Editing a nanobody against a Lactococcus DUF4406 protein

Our target was a DUF4406 domain-containing protein from Lactococcus: MIKKWYLSTPMNGKTEKEIQAALQRGIDWVNNRGEEYHNPYNPANAKFVKGKVIDPKPIKMLAEAIKPMDDCTGILIIGDRKSLDLSKGCFIEHEVALEYGKDRVFLE

Our starting binder was this nanobody, numbered sequentially along the chain: QLQLQESGPGLVKPSETLSLTCTVSGGSIWSRFDYWGWIRQPPGKGLEWIGHINPNGRTRYNPSLENRVTISVDTSKNQFSLKLSSVTAADTAVYYCARLPGPSKDTGEVLSDYRGQGTLVTVSS

The two are predicted to dock like this:
Amino acid sequence: MIKKWYLSTPMNGKTEKEIQAALQRGIDWVNNRGEEYHNPYNPANAKFVKGKVIDPKPIKMLAEAIKPMDDCTGILIIGDRKSLDLSKGCFIEHEVALEYGKDRVFLE
Amino acid sequence: QLQLQESGPGLVKPSETLSLTCTVSGGSIWSRFDYWGWIRQPPGKGLEWIGHINPNGRTRYNPSLENRVTISVDTSKNQFSLKLSSVTAADTAVYYCARLPGPSKDTGEVLSDYRGQGTLVTVSS
Repeated sequence: MIKKWYLSTPMNGKTEKEIQAALQRGIDWVNNRGEEYHNPYNPANAKFVKGKVIDPKPIKMLAEAIKPMDDCTGILIIGDRKSLDLSKGCFIEHEVALEYGKDRVFLE
Repeated sequence: QLQLQESGPGLVKPSETLSLTCTVSGGSIWSRFDYWGWIRQPPGKGLEWIGHINPNGRTRYNPSLENRVTISVDTSKNQFSLKLSSVTAADTAVYYCARLPGPSKDTGEVLSDYRGQGTLVTVSS
């Protein structure tokens, strides 16, 4: 089975640069393993105030982000524990992945 | 660095309840991303997953044990515990507490990213 990783990283209160840097660390991790990924981040859906994302995933947008996880074999959760514990979206993505038996990896 | 330490009686009589506590240091048990649980290894056998709990009280147990097992968490003491009721000699094993990746379908990868040193519990008259 080909491994495919749903990329999950905190966005609320982060700049675009911070979000892209975190996602790039995840992409590099996946590529170094010769595996596949799905990046659910769509900057067109992000609301920026003073250069920082504010509450990026209302329920409808979170639901759309999660749909492609069905095709993933795992979730790659990118961020430190403090940042993750403050992220509503990452927590929900994590819980869906866990309940539906997806592999789980944390990357700081 | 996160460290886990098992504590509890090393000898339990048949039909009684095995009770163990895991104390976590060097990190927080209250992260909602972490599942805390118990693994055991009977003499001469492989590792067996017992179950896990997160701080919100969500539990999952090995179906072969679920009628006898309770795992609980005390976030104020940074501890979690195992109770296994109605023990027999078959429950003699080295018991490990651990931070677990969750309900993995691959039994070969039941191993955690953090695990205690293990404590031998013998069930004997």

Every structure and outcome here came from comparing computed models, and none was measured.

The first candidate carried D34N, in CDR1 of the binder, where the aspartate formed a salt bridge with the target's R81. With this edit introduced, binding was predicted to weaken, and the starting design remained the current lead. The variant could not be placed reliably on the target. Asparagine has nearly the shape of aspartate but no charge, so the lost attraction to the arginine was the likely cost.

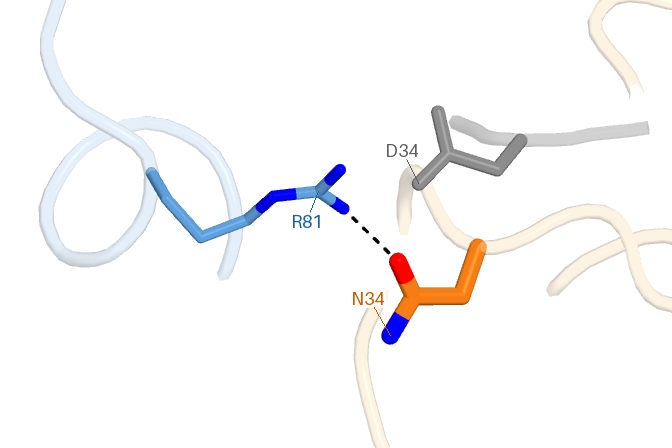
D34N beside the target's R81, with the old side chain gray, the new one orange and target residues blue, as in every close-up. These views use one predicted model apiece and draw its polar contacts as dashes; the text goes by what most predictions agree on, which may be fewer bonds.

Next came R32P, also in CDR1. The arginine hydrogen-bonded to the target's backbone at D85 and S87 and lay against its F91. Given proline, the binder was expected to bind worse, and the edit was dropped. No dependable pose emerged, but proline lacks both the reach and the hydrogen-bond donors of arginine, and its ring may also have distorted the loop.

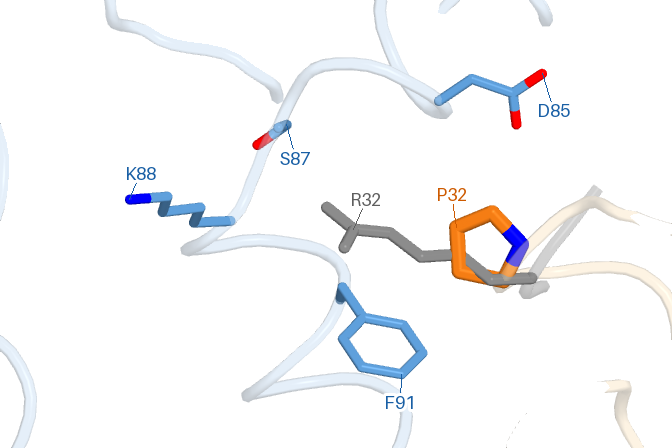
R32P with the target's D85, S87, K88 and F91.

One position along, F33A removed a ring that nestled among the target's L84, C90, F91, H94 and F106. This residue's backbone also hydrogen-bonded to the target's H94 and R104. Against the current lead, the alanine variant lost on predicted affinity and was set aside. Its placement was uncertain, though a methyl group would presumably leave much of that largely hydrophobic pocket empty.

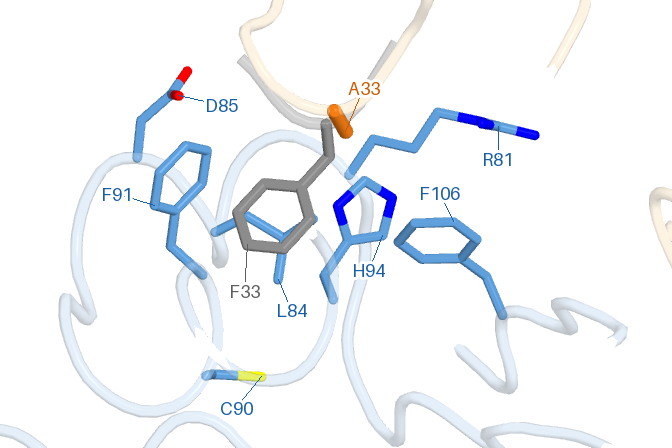
F33A among the target's R81, L84, D85, C90, F91, H94 and F106.

F33L exchanged the same pocket-filling ring for a branched aliphatic side chain. With leucine introduced, modelled binding weakened, so phenylalanine stayed. There was no trustworthy pose to inspect, but the result suggested that hydrophobicity alone was not enough among those aromatic neighbours.

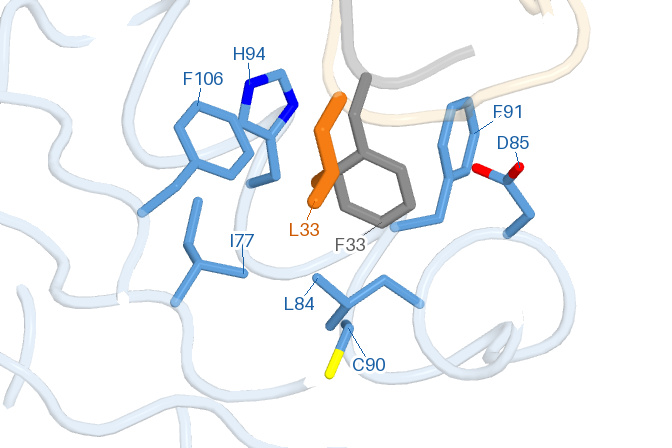
F33L among the target's I77, L84, D85, C90, F91, H94 and F106.

The following candidate carried G102T in CDR3, where glycine had no consistent contact with the target. Given threonine, the binder was predicted to bind better, and this became the current lead. The new side chain only grazed the target's L98 and R104, while over in CDR1 the binder's S31 came to rest against the target's R81. Such light contacts hardly explained the gain. Threonine is less flexible than glycine and may have steadied the loop.

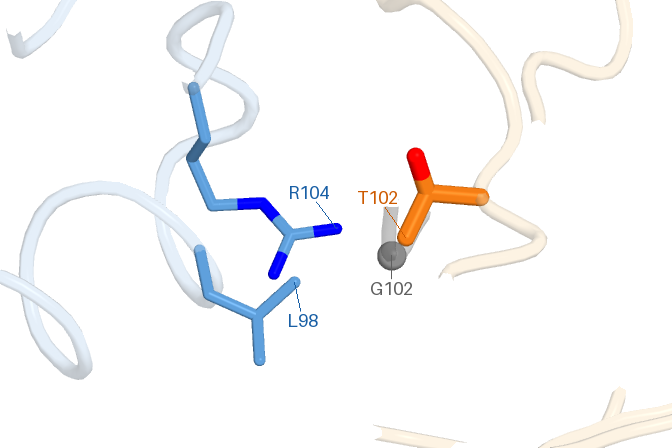
G102T near the target's L98 and R104.

On that background, R60K altered a CDR2 arginine that formed salt bridges with the target's E95 and E99 and leaned on its L98. The lysine variant lost to the current lead on computed affinity and was not kept. Its pose was unresolved. Since the positive charge survived, what mattered was probably arginine's broad guanidinium group, which can span two carboxylates more readily than a single amine can.

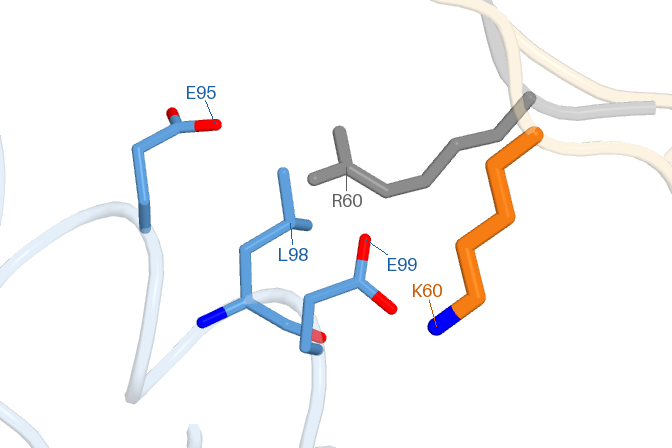
R60K with the target's E95, L98 and E99.

Then came F33W, at the CDR1 phenylalanine that now touched the target's L84, D85, C90, F91, H94 and F106. With tryptophan introduced, binding was predicted to weaken greatly, and the edit was discarded. The complex had no reliable arrangement, perhaps because the double ring was too bulky. Taken with alanine and leucine, this pointed to a pocket selective for both size and shape.

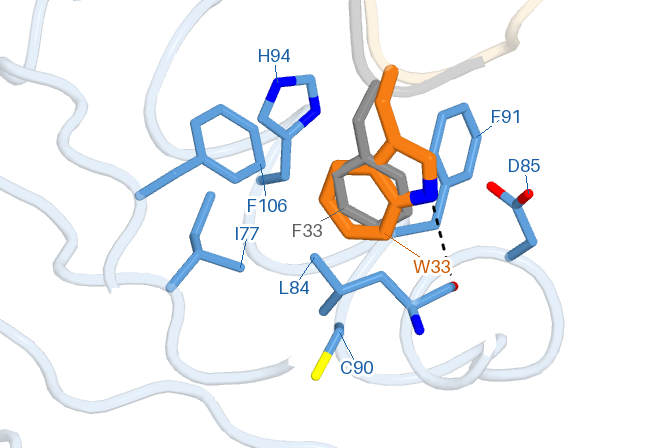
F33W among the target's I77, L84, D85, C90, F91, H94 and F106.

In CDR3, L100N put a polar amide in place of a leucine that rested on the target's F106. Given this edit, the binder was expected to bind better, and N100 joined T102 in the current lead. The asparagine lay against the target's R104 and hydrogen-bonded to it. Elsewhere, the backbone of the binder's F33 regained a hydrogen bond to the target's H94, and the binder's Y35 settled against the target's E95. An amide can accept a hydrogen bond from arginine, as leucine cannot, so it plausibly suited this partly polar surface.

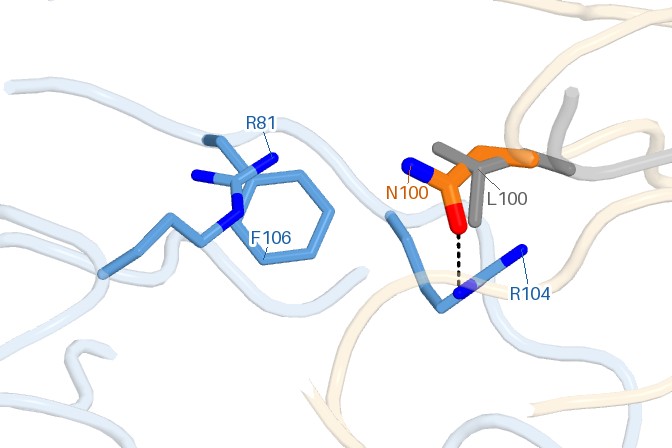
L100N with the target's R81, R104 and F106.

Further along CDR3, S104Y replaced a serine that just brushed the target's D103. Against the current lead, this variant lost heavily on predicted affinity and went no further. The tyrosine did find partners, touching the target's K3 and R33 and hydrogen-bonding to its R33 and E35, and some contacts appeared in the other loops. But the binder's W30 came away from the target's R81 and D85, and the binder's Y35 lost its hydrogen bond to the target's E95. The large ring seemed to have shifted the whole binder at the expense of CDR1.

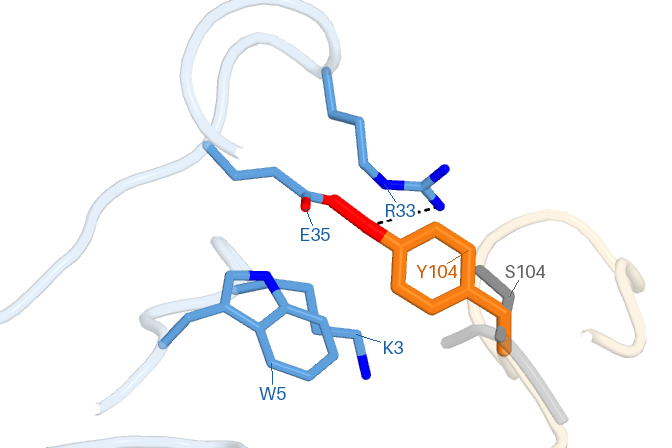
S104Y with the target's K3, W5, R33 and E35, the old binder laid onto the new pose.

Y35K changed that CDR1 tyrosine, which lay across the target's H94, E95 and L98 and hydrogen-bonded to the glutamate. With lysine introduced, computed binding weakened sharply, so tyrosine was retained. No clear pose was found. A positive charge near a glutamate might look attractive, but a flexible chain probably could not replace a flat ring laid along the target's helix.

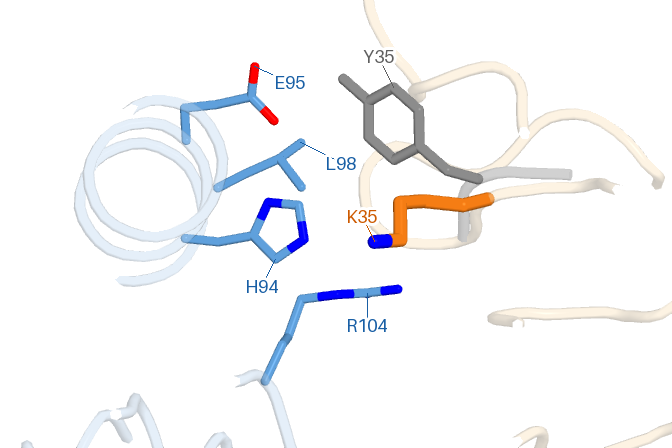
Y35K with the target's H94, E95, L98 and R104.

The next candidate, D113R, reversed the charge of a CDR3 residue in only glancing contact with the target's R81 and F106. Given arginine, the binder was predicted to bind far worse, and the edit was rejected. The pose was uncertain, but repulsion offered a reasonable explanation, as a bulky positive group had arrived near the target's R81. Charges can matter even where atoms scarcely meet.

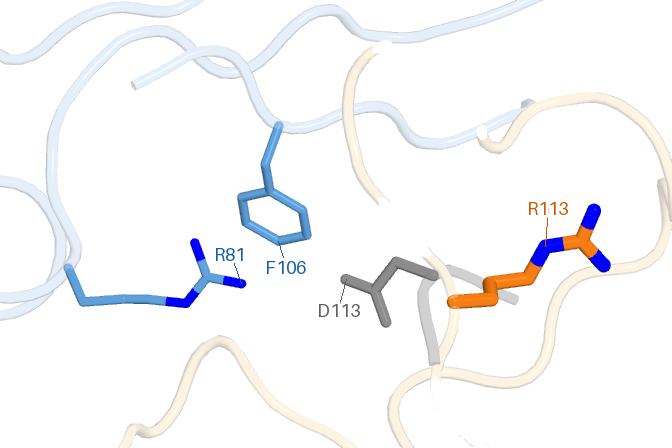
D113R near the target's R81 and F106.

D106Y replaced another CDR3 aspartate, this one skimming the target's M1 and K3. The tyrosine variant won on modelled affinity and became the current lead, with the earlier two edits still in place. Its ring packed against the target's M1 and T73. Nearby, the target's D103 gained a hydrogen bond from the binder's S104 and a contact with the binder's L111. The larger surface of tyrosine may have helped seat this stretch of the loop.

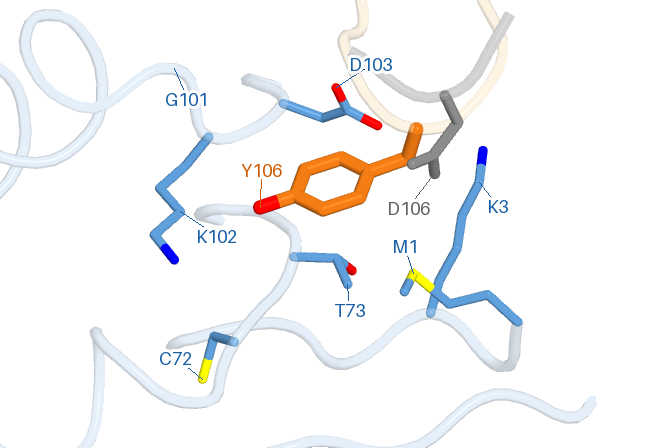
D106Y with the target's M1, K3, C72, T73, G101, K102 and D103.

S104T then added a methyl group to the CDR3 serine that now hydrogen-bonded to the target's D103. With threonine introduced, binding was expected to weaken greatly, and serine stayed. Threonine kept a hydroxyl yet made only faint contact with that aspartate, and the binder's K105 lost its hydrogen bond to the backbone of the target's Y100. Together with the tyrosine result, this suggested that the loop had little room here for anything larger than serine.

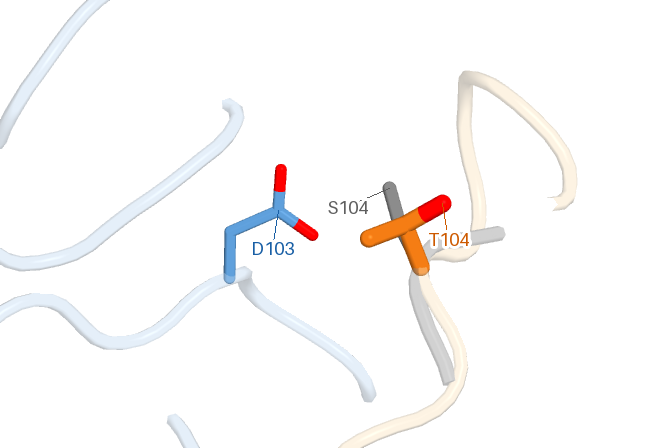
S104T beside the target's D103.

Back in CDR1, R32K changed the arginine that hydrogen-bonded to the backbone of the target's D85 and rested on its F91. Given lysine, the binder was predicted to bind about as well as before, so the current lead stood. Lysine preserved both interactions and added a hydrogen bond from its own backbone to the same aspartate. Unlike proline, another long, positive hydrogen-bond donor could apparently do this job.

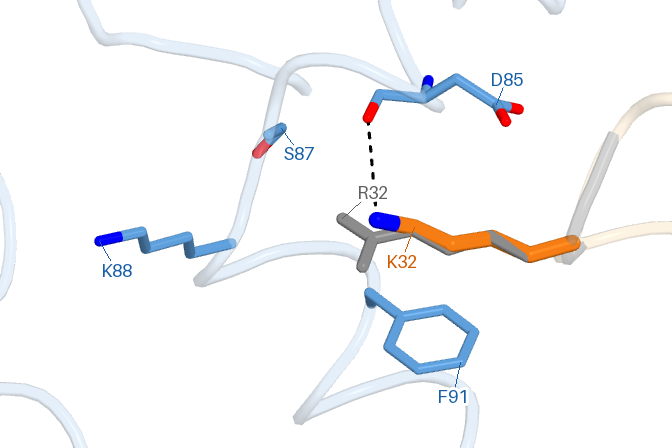
R32K with the target's D85, S87, K88 and F91.

D34S shortened the CDR1 aspartate that lay against the target's R81 and formed a salt bridge with it. Against the current lead, the serine variant lost by a wide margin on predicted affinity and was dropped. It gave no pose firm enough to interpret. Both neutral replacements had now fared poorly, supporting the inference that this position needed its negative charge.

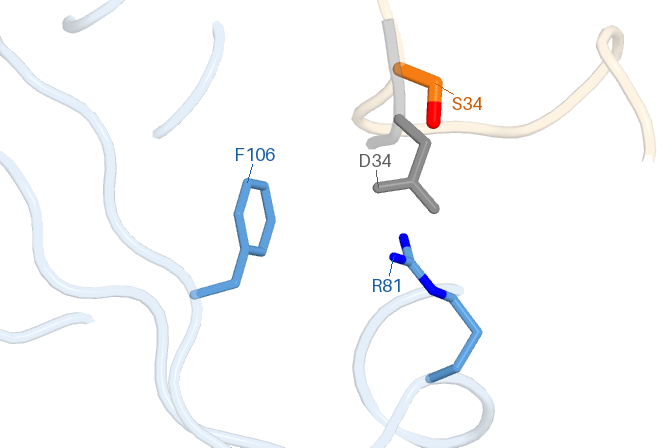
D34S with the target's R81 and F106.

In CDR2, R60F put an aromatic ring in place of the arginine that bridged the target's E95 and E99 and touched its L98. With this edit introduced, modelled binding fell steeply, and arginine was kept. The phenylalanine found no lasting partner. The binder's K105 and Y106 picked up contacts with the target's D103, but the binder's W30 left the target's R81 and D85, and the binder's F33 also parted from that aspartate. A neutral ring could not pair with the glutamates, and losing that anchor probably let the binder shift.

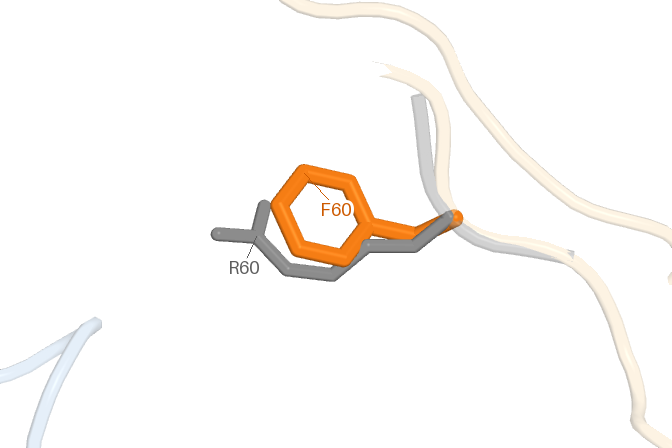
R60F with the old binder laid onto the new pose and no target residue close enough to be drawn.

F33L was then tried again, now alongside the three CDR3 edits. The phenylalanine sat among the target's L84, D85, C90, F91, H94 and F106, with its backbone hydrogen-bonded to the histidine. The leucine variant lost to the current lead on computed affinity and was not adopted. This time the pose could be read, and leucine kept every one of those contacts except that with the target's C90. It apparently filled the pocket less completely, and it lacked an aromatic face for the surrounding rings.

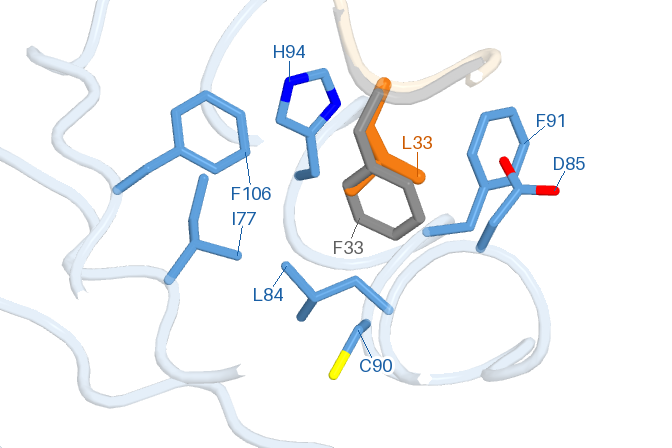
F33L among the target's I77, L84, D85, C90, F91, H94 and F106.

The best design overall therefore carried L100N, G102T and D106Y. It was predicted to bind far better than the start, with moderate confidence in its modelled interface. Here was its sequence: QLQLQESGPGLVKPSETLSLTCTVSGGSIWSRFDYWGWIRQPPGKGLEWIGHINPNGRTRYNPSLENRVTISVDTSKNQFSLKLSSVTAADTAVYYCARNPTPSKYTGEVLSDYRGQGTLVTVSS

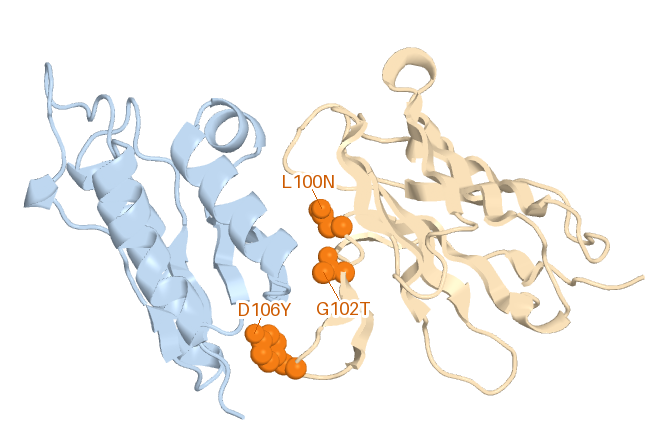
The whole final complex, with the target pale blue, the binder pale orange and the side chains that differ from the start as orange spheres.

So what did this target want from a binder? In CDR1, the predictions favored phenylalanine at 33 for the pocket around the target's C90 and F91, a negative charge at 34 for its R81, and tyrosine at 35 along its H94, E95 and L98. Binder position 32 accepted either arginine or lysine, whereas position 60 in CDR2 preferred arginine for the target's E95 and E99.

The predicted gains came from CDR3 edits. In the final model, the binder's N100 and T102 both hydrogen-bonded to the target's R104, and the binder's Y106 covered the target's M1 and T73. The predictions also favored keeping serine at binder position 104 for the target's D103, and aspartate at 113, which ended in a salt bridge with the target's R81. They argued against proline at binder position 32, a smaller or larger side chain at 33, lysine at 35 or 60, extra bulk at 104, and any edit that neutralized or reversed the charges at 34, 60 or 113.